Engineer: The target is a MerR family transcriptional regulator from Pseudomonadota, possibly just one domain of it: MHADRLPNHFTIGQASRQSGVSAKAIRHYESLGLMPQVPRRGSYRLYQPEHIDAIRLIRRAQALGFTLAELRLLGTDACTPDWPRFVLALSHKRAALAAEIKRLQALDTELARA

The starting minibinder is: QEEEEEEEKEFEKFFKKLSPPLQRLFFNLLLMVASGEIKGFSKKEVMKLAIKYFKKNGGNSTEAFKEFVKMLRAA

The predicted pose of the binder on its target:
């Protein structure tokens, strides 16, 4: 990273390194409207700190089991989750996880009887 | 449980006043706590501390947020 060249902007490669998300995935997030509009300079994108934060948010949500489709439904026009919808979505994810844990425990019991 | 709902409503009022960039930073922070990336605090404790910190420091700024996270990591 060249600190003196574009102090408030990142290339896609820099955004990828700073977020831990591949350049391909970042472009996919952008095409789905999941992040704020990214300015361009000629043929390349100029990512700002708020874009890095948006990319990190998407990555963390996916690690917790949210799909990109679910994240599109949770967002507002400012490309941030609506708080009440986010809280409800977390409750639904917890319920689904609890059901899967119960199913896996039942399966484990069945295999032990074999 | 009733106290949990009141605490979430208080945080929601605080949260709604933040700019979208700060809202994204707070979502990131809360998910970092939930995932264990930041240890030593529950989600509720972070919510309470955030309201107290930002009320005292008068700031809806990314600089104030960075200082708050630094404080959490140092504790």
């Amino acid at each position: 990273m060249h600190a003196d060249r574009l102090p408030n902007h990142f290339t896609i490669g820099q955004a990828s390194r700073q977020s831990g998300v591949s350049a391909k995935a970042i472009r996919h997030y952008e095409s789905l409207g999941l992040m704020p509009q990214v300015p361009r300079r000629g043929s390349y994108r100029l990512y700002q700190p708020e874009h890095i934060d948006a990319i990190r948010l998407i990555r963390r949500a996916q690690a917790l089991g949210f799909t990109l489709a679910e994240l599109r439904l949770l967002g507002t026009d400012a490309c941030t989750p609506d708080w009440p919808r986010f809280v409800l979505a977390l409750s639904h994810k917890r319920a689904a996880l609890a059901a899967e844990i119960k199913r896996l425990q039942a399966l484990d019991t069945e295999l032990a009887r074999a | 449980q009733e106290e949990e709902e009141e605490e979430e409503k208080e945080f929601e009022k605080f949260f709604k006043k933040l700019s979208p960039p700060l809202q994204r930073l707070f979502f990131n922070l809360l998910l970092m706590v939930a995932s264990g990336e930041i240890k030593g605090f529950s989600k509720k404790e972070v919510m309470k501390l955030a309201i107290k910190y930002f009320k005292k420091n008068g700031g809806n700024s990314t600089e104030a947020f960075k200082e708050f996270v630094k404080m959490l990591r140092a504790a």

Analyst: Every structure and binding outcome here is a computed prediction, with no experimental measurement behind it.

Engineer: The first variant swaps P21F and N28E in the binder's second helix. P21 grazes the target's E50. N28 lies against R56 and L57, hydrogen-bonding to R60 and the backbone of D53 and L57. Is this an upgrade over the start?

Analyst: No, it's a large predicted downgrade, with no reliable binding pose. Glutamate cannot donate hydrogen bonds to backbone carbonyls as asparagine can, which may matter, though P21F could also be responsible.

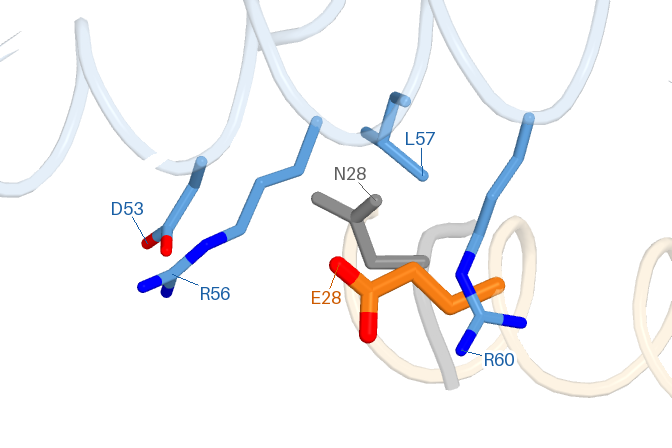
Binder swap N28E near target D53, R56, L57 and R60, with the old side chain gray, the new one orange and target residues blue. In every panel, a dashed line is a polar contact in that particular model; the text counts only contacts that most of the models share.

Engineer: Would P21K, R24Y and F27V make the binder better? Binder R24 forms a salt bridge with target E50, touches A54 and hydrogen-bonds to A78's backbone. F27 rests on L57, P81, W83 and F86.

Analyst: Probably not; it looks much worse, and no convincing complex emerges. Two well-connected side chains change alongside P21, so the cause is unclear.

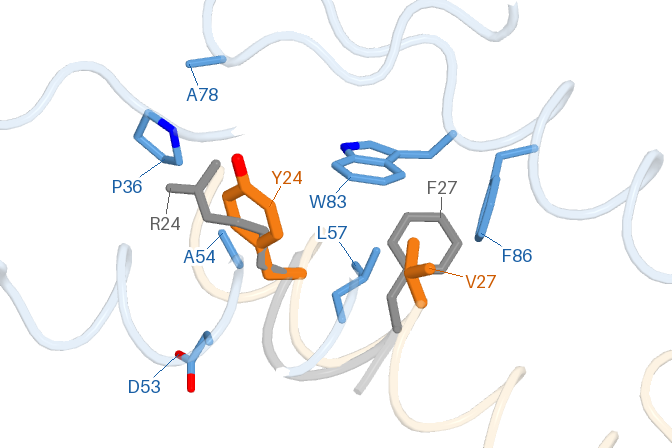
R24Y and F27V near target A54, L57, A78, W83 and F86.

Engineer: Do F27D and E37I help or hurt? F27 fills that hydrophobic patch, and the binder's loop residue E37 pairs with target R60.

Analyst: They hurt badly in the prediction, leaving the pose uncertain. Aspartate would bury a charge among nonpolar side chains, and isoleucine cannot form the salt bridge. Either could be costly.

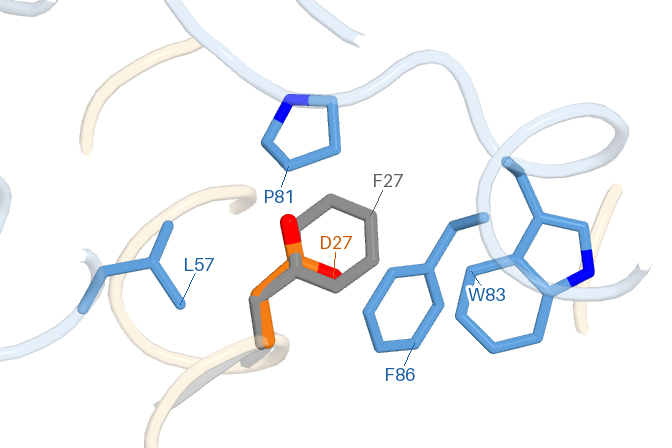
F27D overlaid on the starting pose, near target L57, P81, W83 and F86.

Engineer: Are Q23S, F27L and L31I an upgrade? Binder Q23 touches target T80, while L31, a turn beyond F27, nestles among L57, R60, A61, L64 and F86.

Analyst: No, they're a predicted downgrade. L27 keeps phenylalanine's partners, but I31 loses L57 and S23 only brushes T80 and P81. Binder E12 also loses W83, and R24 its bond to A78. The fit seems looser overall.

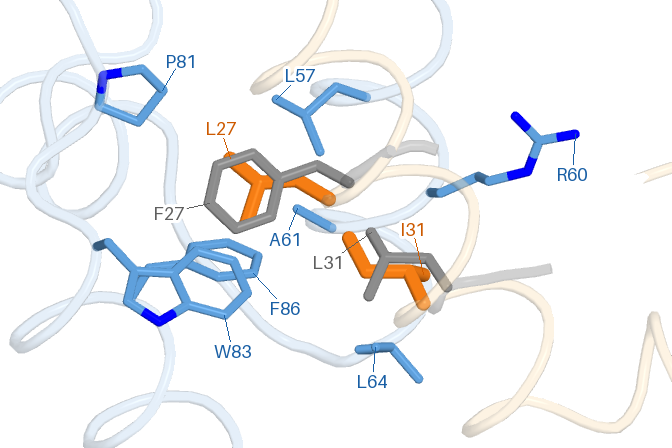
L31I and F27L among target L57, R60, A61, L64, W83 and F86.

Engineer: Would E12D, R24M and F27H improve things? E12, in the binder's first helix, lies on target W83 and P84. R24 and F27 hold the E50 bridge and the hydrophobic patch.

Analyst: Probably not; it looks far worse, with no dependable pose. Histidine may be too polar for that patch, but the other swaps could contribute.

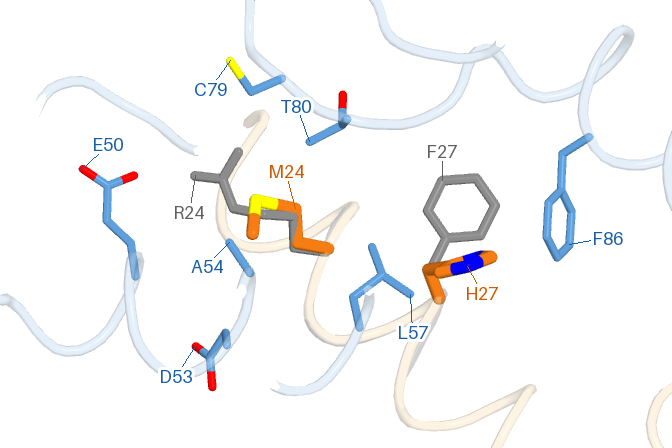
R24M and F27H overlaid on the starting pose, near target E50, A54, L57 and F86.

Engineer: Do E8M, F27I and N28L help or hurt? Binder E8 skims target W83 and V87, F27 sits in the patch, and N28 bonds to the target's helix.

Analyst: They're predicted to hurt greatly, and the binder finds no clear placement. Leucine cannot make N28's side-chain hydrogen bonds, a plausible but unisolated cause.

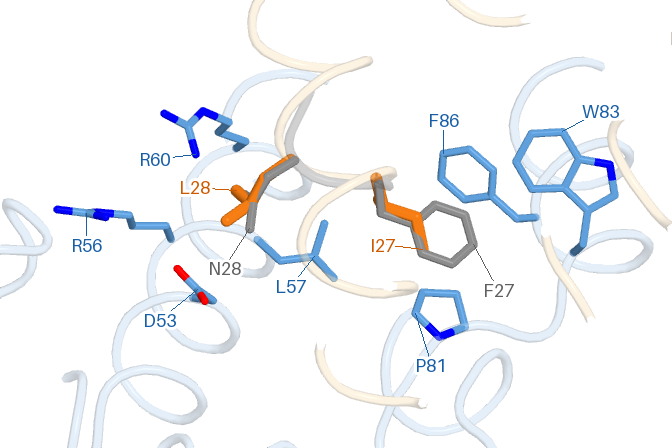
N28L and F27I overlaid on the starting pose, near target D53, L57, R60 and W83.

Engineer: Is F27V with L31S an upgrade? Both original residues contact target L57 and F86.

Analyst: No, it's a steep predicted downgrade, again without a trustworthy pose. Serine probably leaves L31's nonpolar site underfilled, and valine, branched near the backbone, may fit poorly at 27.

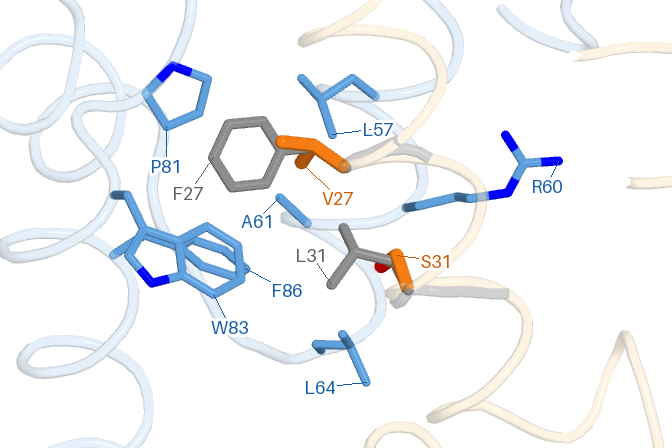
F27V and L31S overlaid on the starting pose, near target L57, A61, L64 and F86.

Engineer: Would L30I and S35G make it better? Both lie in the binder's second helix, where L30 touches target W83 and S35 has no lasting contact.

Analyst: Probably, yes, and this variant becomes the current lead. I30 keeps W83 and adds F86, while G35 lightly meets L64. Broader aromatic packing may explain it, though the swaps aren't separated.

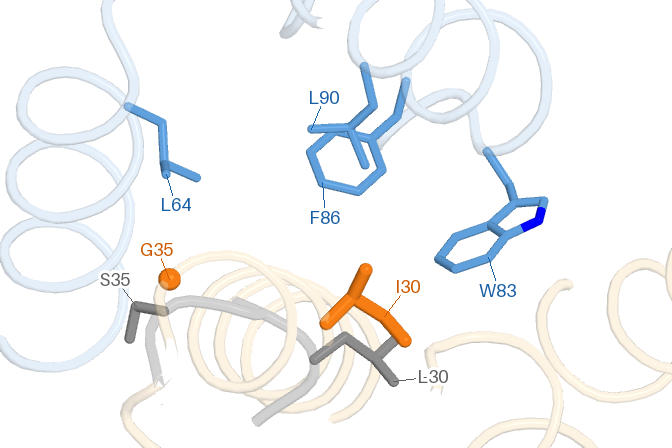
L30I and S35G near target L64, W83, F86 and L90.

Engineer: On that lead, do E12D and R24K help or hurt? E12 contacts target W83 and P84, and R24 reaches E50, A54 and A78.

Analyst: They hurt considerably, by prediction. D12 retains only P84, K24 trades arginine's contacts for D53, and binder P21 loses E50. Both swaps preserve charge, so reach and shape probably matter more here.

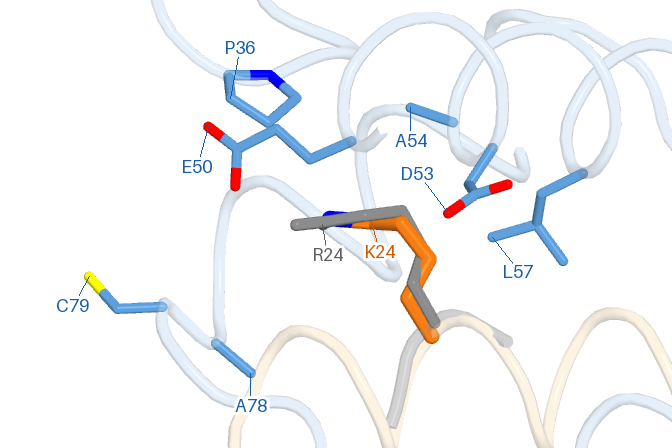
R24K near target E50, D53, A54 and A78.

Engineer: Are F15W and P20K an upgrade? Binder F15 leans on target W83, and P20, early in the second helix, just grazes T80.

Analyst: No, the prediction is a downgrade. W15 still meets W83, and K20 gains a salt bridge to D77, so the contacts don't explain it. Tryptophan's bulk or the loss of proline's rigidity might.

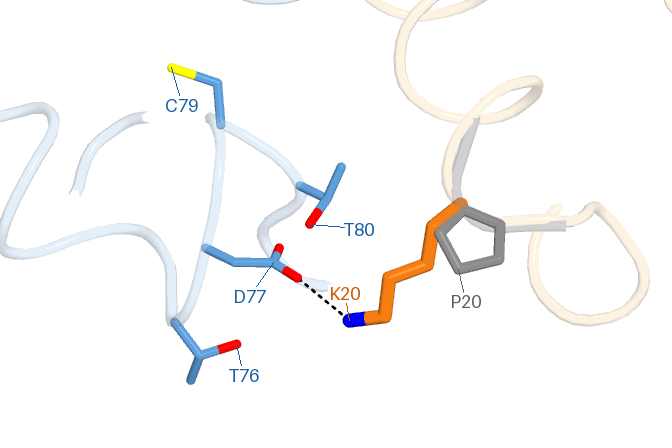
P20K near target T76, D77, C79 and T80.

Engineer: Would F15Y and F27A make it better? Both phenylalanines touch target W83, and F27 also covers L57, P81 and F86.

Analyst: Probably, yes; this is now the current lead. Y15 keeps W83 and hydrogen-bonds to P81's backbone. A27 gives up only W83. Binder Q23 gains a hydrogen bond to T80, and R24 one to C79's backbone. Perhaps alanine lets that target loop settle closer while tyrosine secures it.

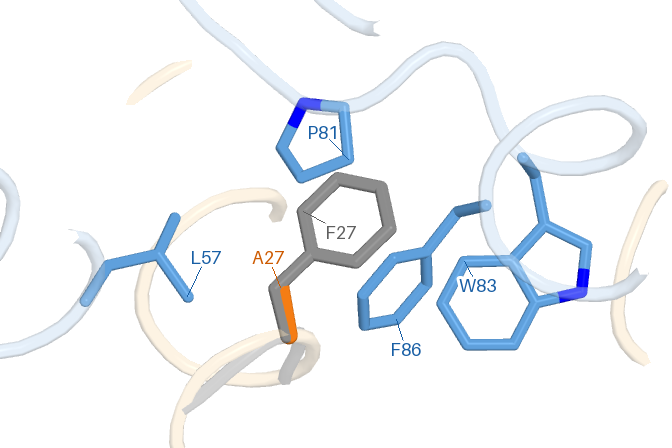
F27A near target L57, P81, W83 and F86.

Engineer: Do Y15F, G59S and R73E help or hurt? Y15 holds target P81 and W83. G59, in a binder loop, and R73, in its last helix, make no stable contact.

Analyst: They're predicted to hurt sharply, and the pose shifts. F15 moves to P84 and V87. Binder F11 and E12 lose W83 and P20 loses A78, despite new contacts from K16, R24 and A27. Since the other swapped positions stay off the target, the missing hydroxyl is the likeliest cause.

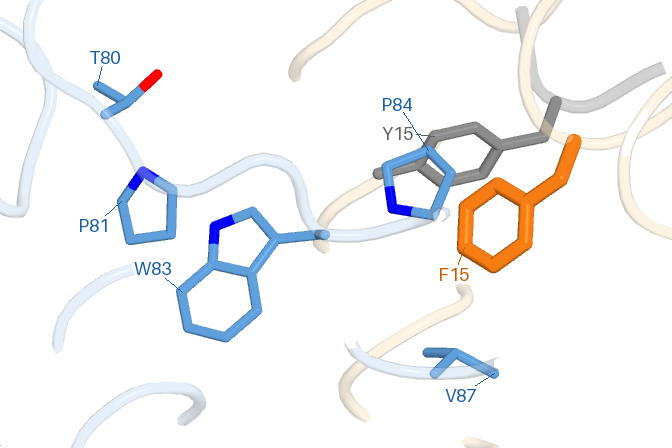
Y15F near target P81, W83, P84 and V87.

Engineer: Are E8L and K44S an upgrade? E8 only skims target W83 and V87, and K44, in the binder's third helix, has no steady partner.

Analyst: No, it's a sideways move in the prediction, so the lead stays. L8 packs against V87 and S44 remains uninvolved. That extra contact is probably too peripheral to matter.

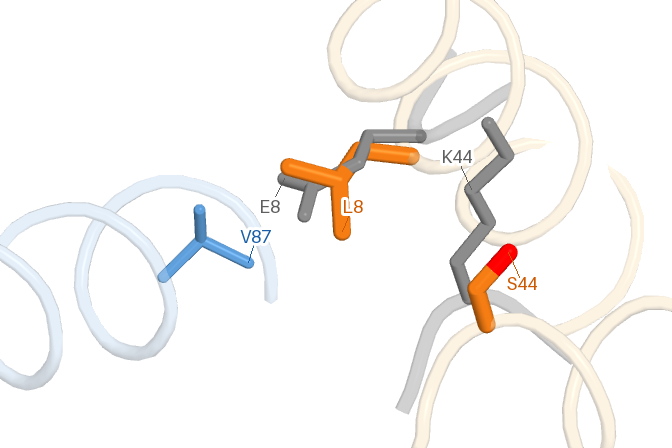
E8L and K44S, with target V87.

Engineer: Would K43I and M47Q improve it? In that same helix, K43 sits off the interface and M47 touches target W83.

Analyst: Probably not; it looks unchanged. I43 finds no partner and Q47 only brushes W83, suggesting methionine's contact contributes little.

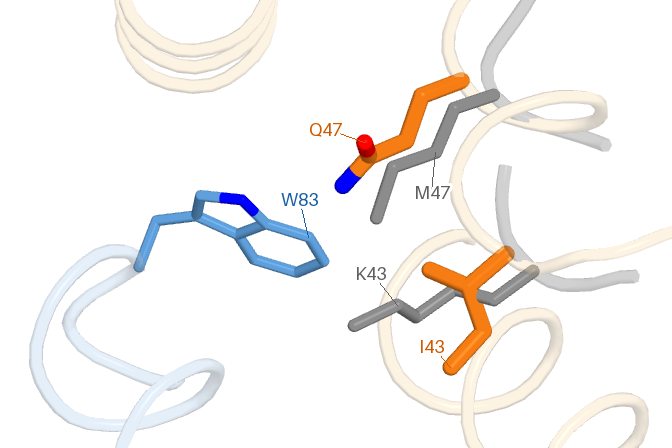
M47Q and K43I, with target W83.

Engineer: Do Q1N, R24L and G59S help or hurt? Binder Q1 and G59 have no lasting contacts. R24 now touches target P36, A54 and T80, bridges to E50, and bonds to the A78 and C79 backbone.

Analyst: They help, by prediction, giving a new current lead. L24 packs against E50, A54 and T80, while N1 and S59 stay clear. Compact nonpolar packing may outweigh arginine's polar bonds, although R24L isn't isolated.

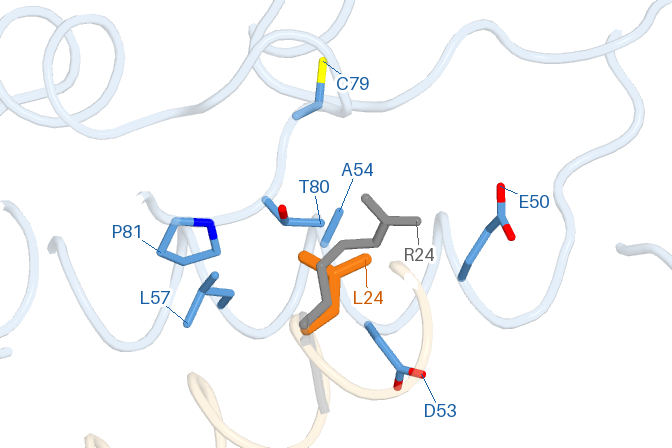
R24L near target E50, A54, C79 and T80.

Engineer: Are E6K and L25K an upgrade? Binder E6 has no regular target contact, and L25 rests on D53.

Analyst: No, it's a predicted sideways move. K6 stays uninvolved and K25 forms a salt bridge with D53. Water may compete for that pair, leaving little net gain.

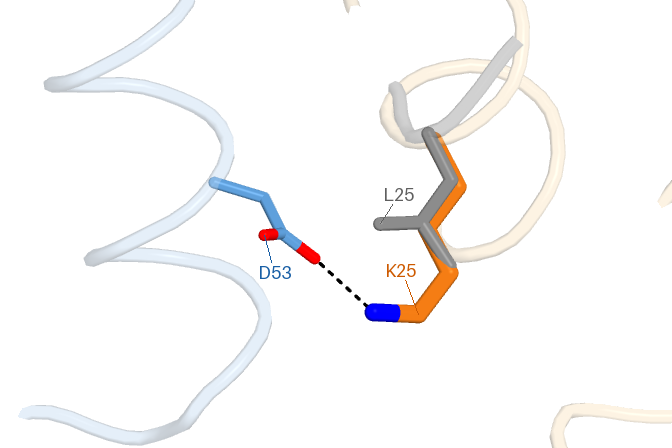
L25K beside target D53.

Engineer: Would E8Q and F11M make it better? E8 lightly touches target W83 and V87, and F11, a turn along, packs against W83.

Analyst: Probably not; it looks about the same. Q8 and M11 keep those contacts, though binder I30 loses W83. Methionine seems an adequate nonpolar substitute for the ring.

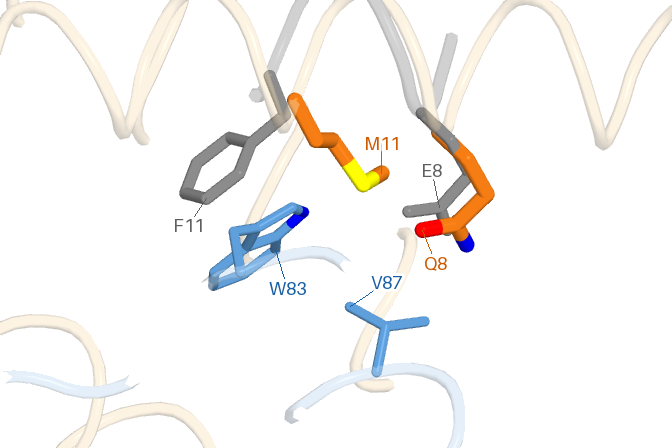
F11M and E8Q near target W83 and V87.

Engineer: Do L25K and M47Q together help or hurt? L25 lies on target D53, and M47 on W83.

Analyst: Neither, as predicted. K25 again bridges to D53 and Q47 grazes W83, while binder E8 gains a hydrogen bond to W83 and packs on V87. These changes apparently count for little, and the lead stands.

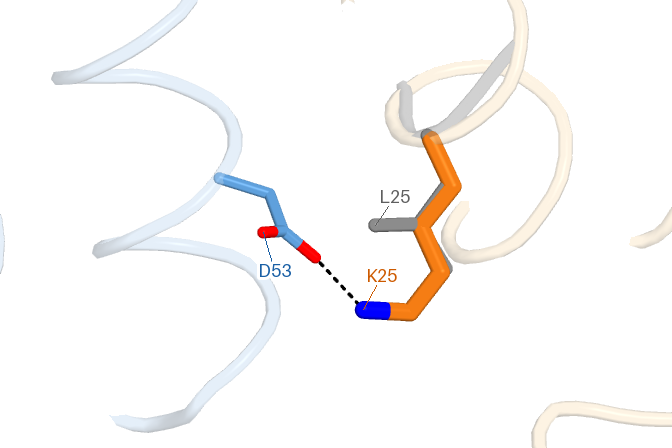
L25K next to target D53.

Engineer: Which design is best overall?

Analyst: The one carrying Q1N, F15Y, R24L, F27A, L30I, S35G and G59S. It is predicted to bind far better than the start, with a confidently modelled interface: NEEEEEEEKEFEKFYKKLSPPLQLLFANLILMVAGGEIKGFSKKEVMKLAIKYFKKNGSNSTEAFKEFVKMLRAA

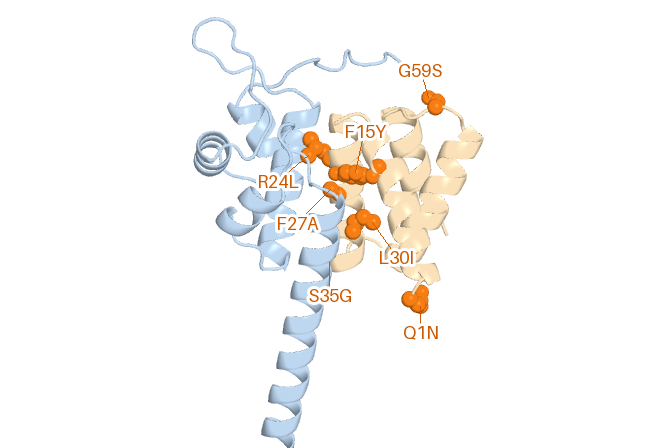
The whole final complex, with the target pale blue, the binder pale orange and side chains differing from the start as orange spheres.

Engineer: What does this target want from a binder?

Analyst: The predictions favor nonpolar packing against target L57, W83 and F86, secured by well-placed hydrogen bonds. On the binder's second helix, that means leucine at 24 and 31, isoleucine at 30, and a small alanine at 27 paired with Y15, whose hydroxyl reaches the target's P81 backbone. They also favor keeping Q23 for T80, N28 for the D53 and L57 backbone and R60, E12 for W83 and P84, and E37 for R60. Binder positions 8, 11, 25 and 47 look tolerant, and added salt bridges bring no evident gain.

The changes to avoid are losing Y15's hydroxyl, replacing N28, shortening E12, putting lysine at 24, or placing polar residues at 27 or 31. Those swaps always came with others, so each warning is an inference.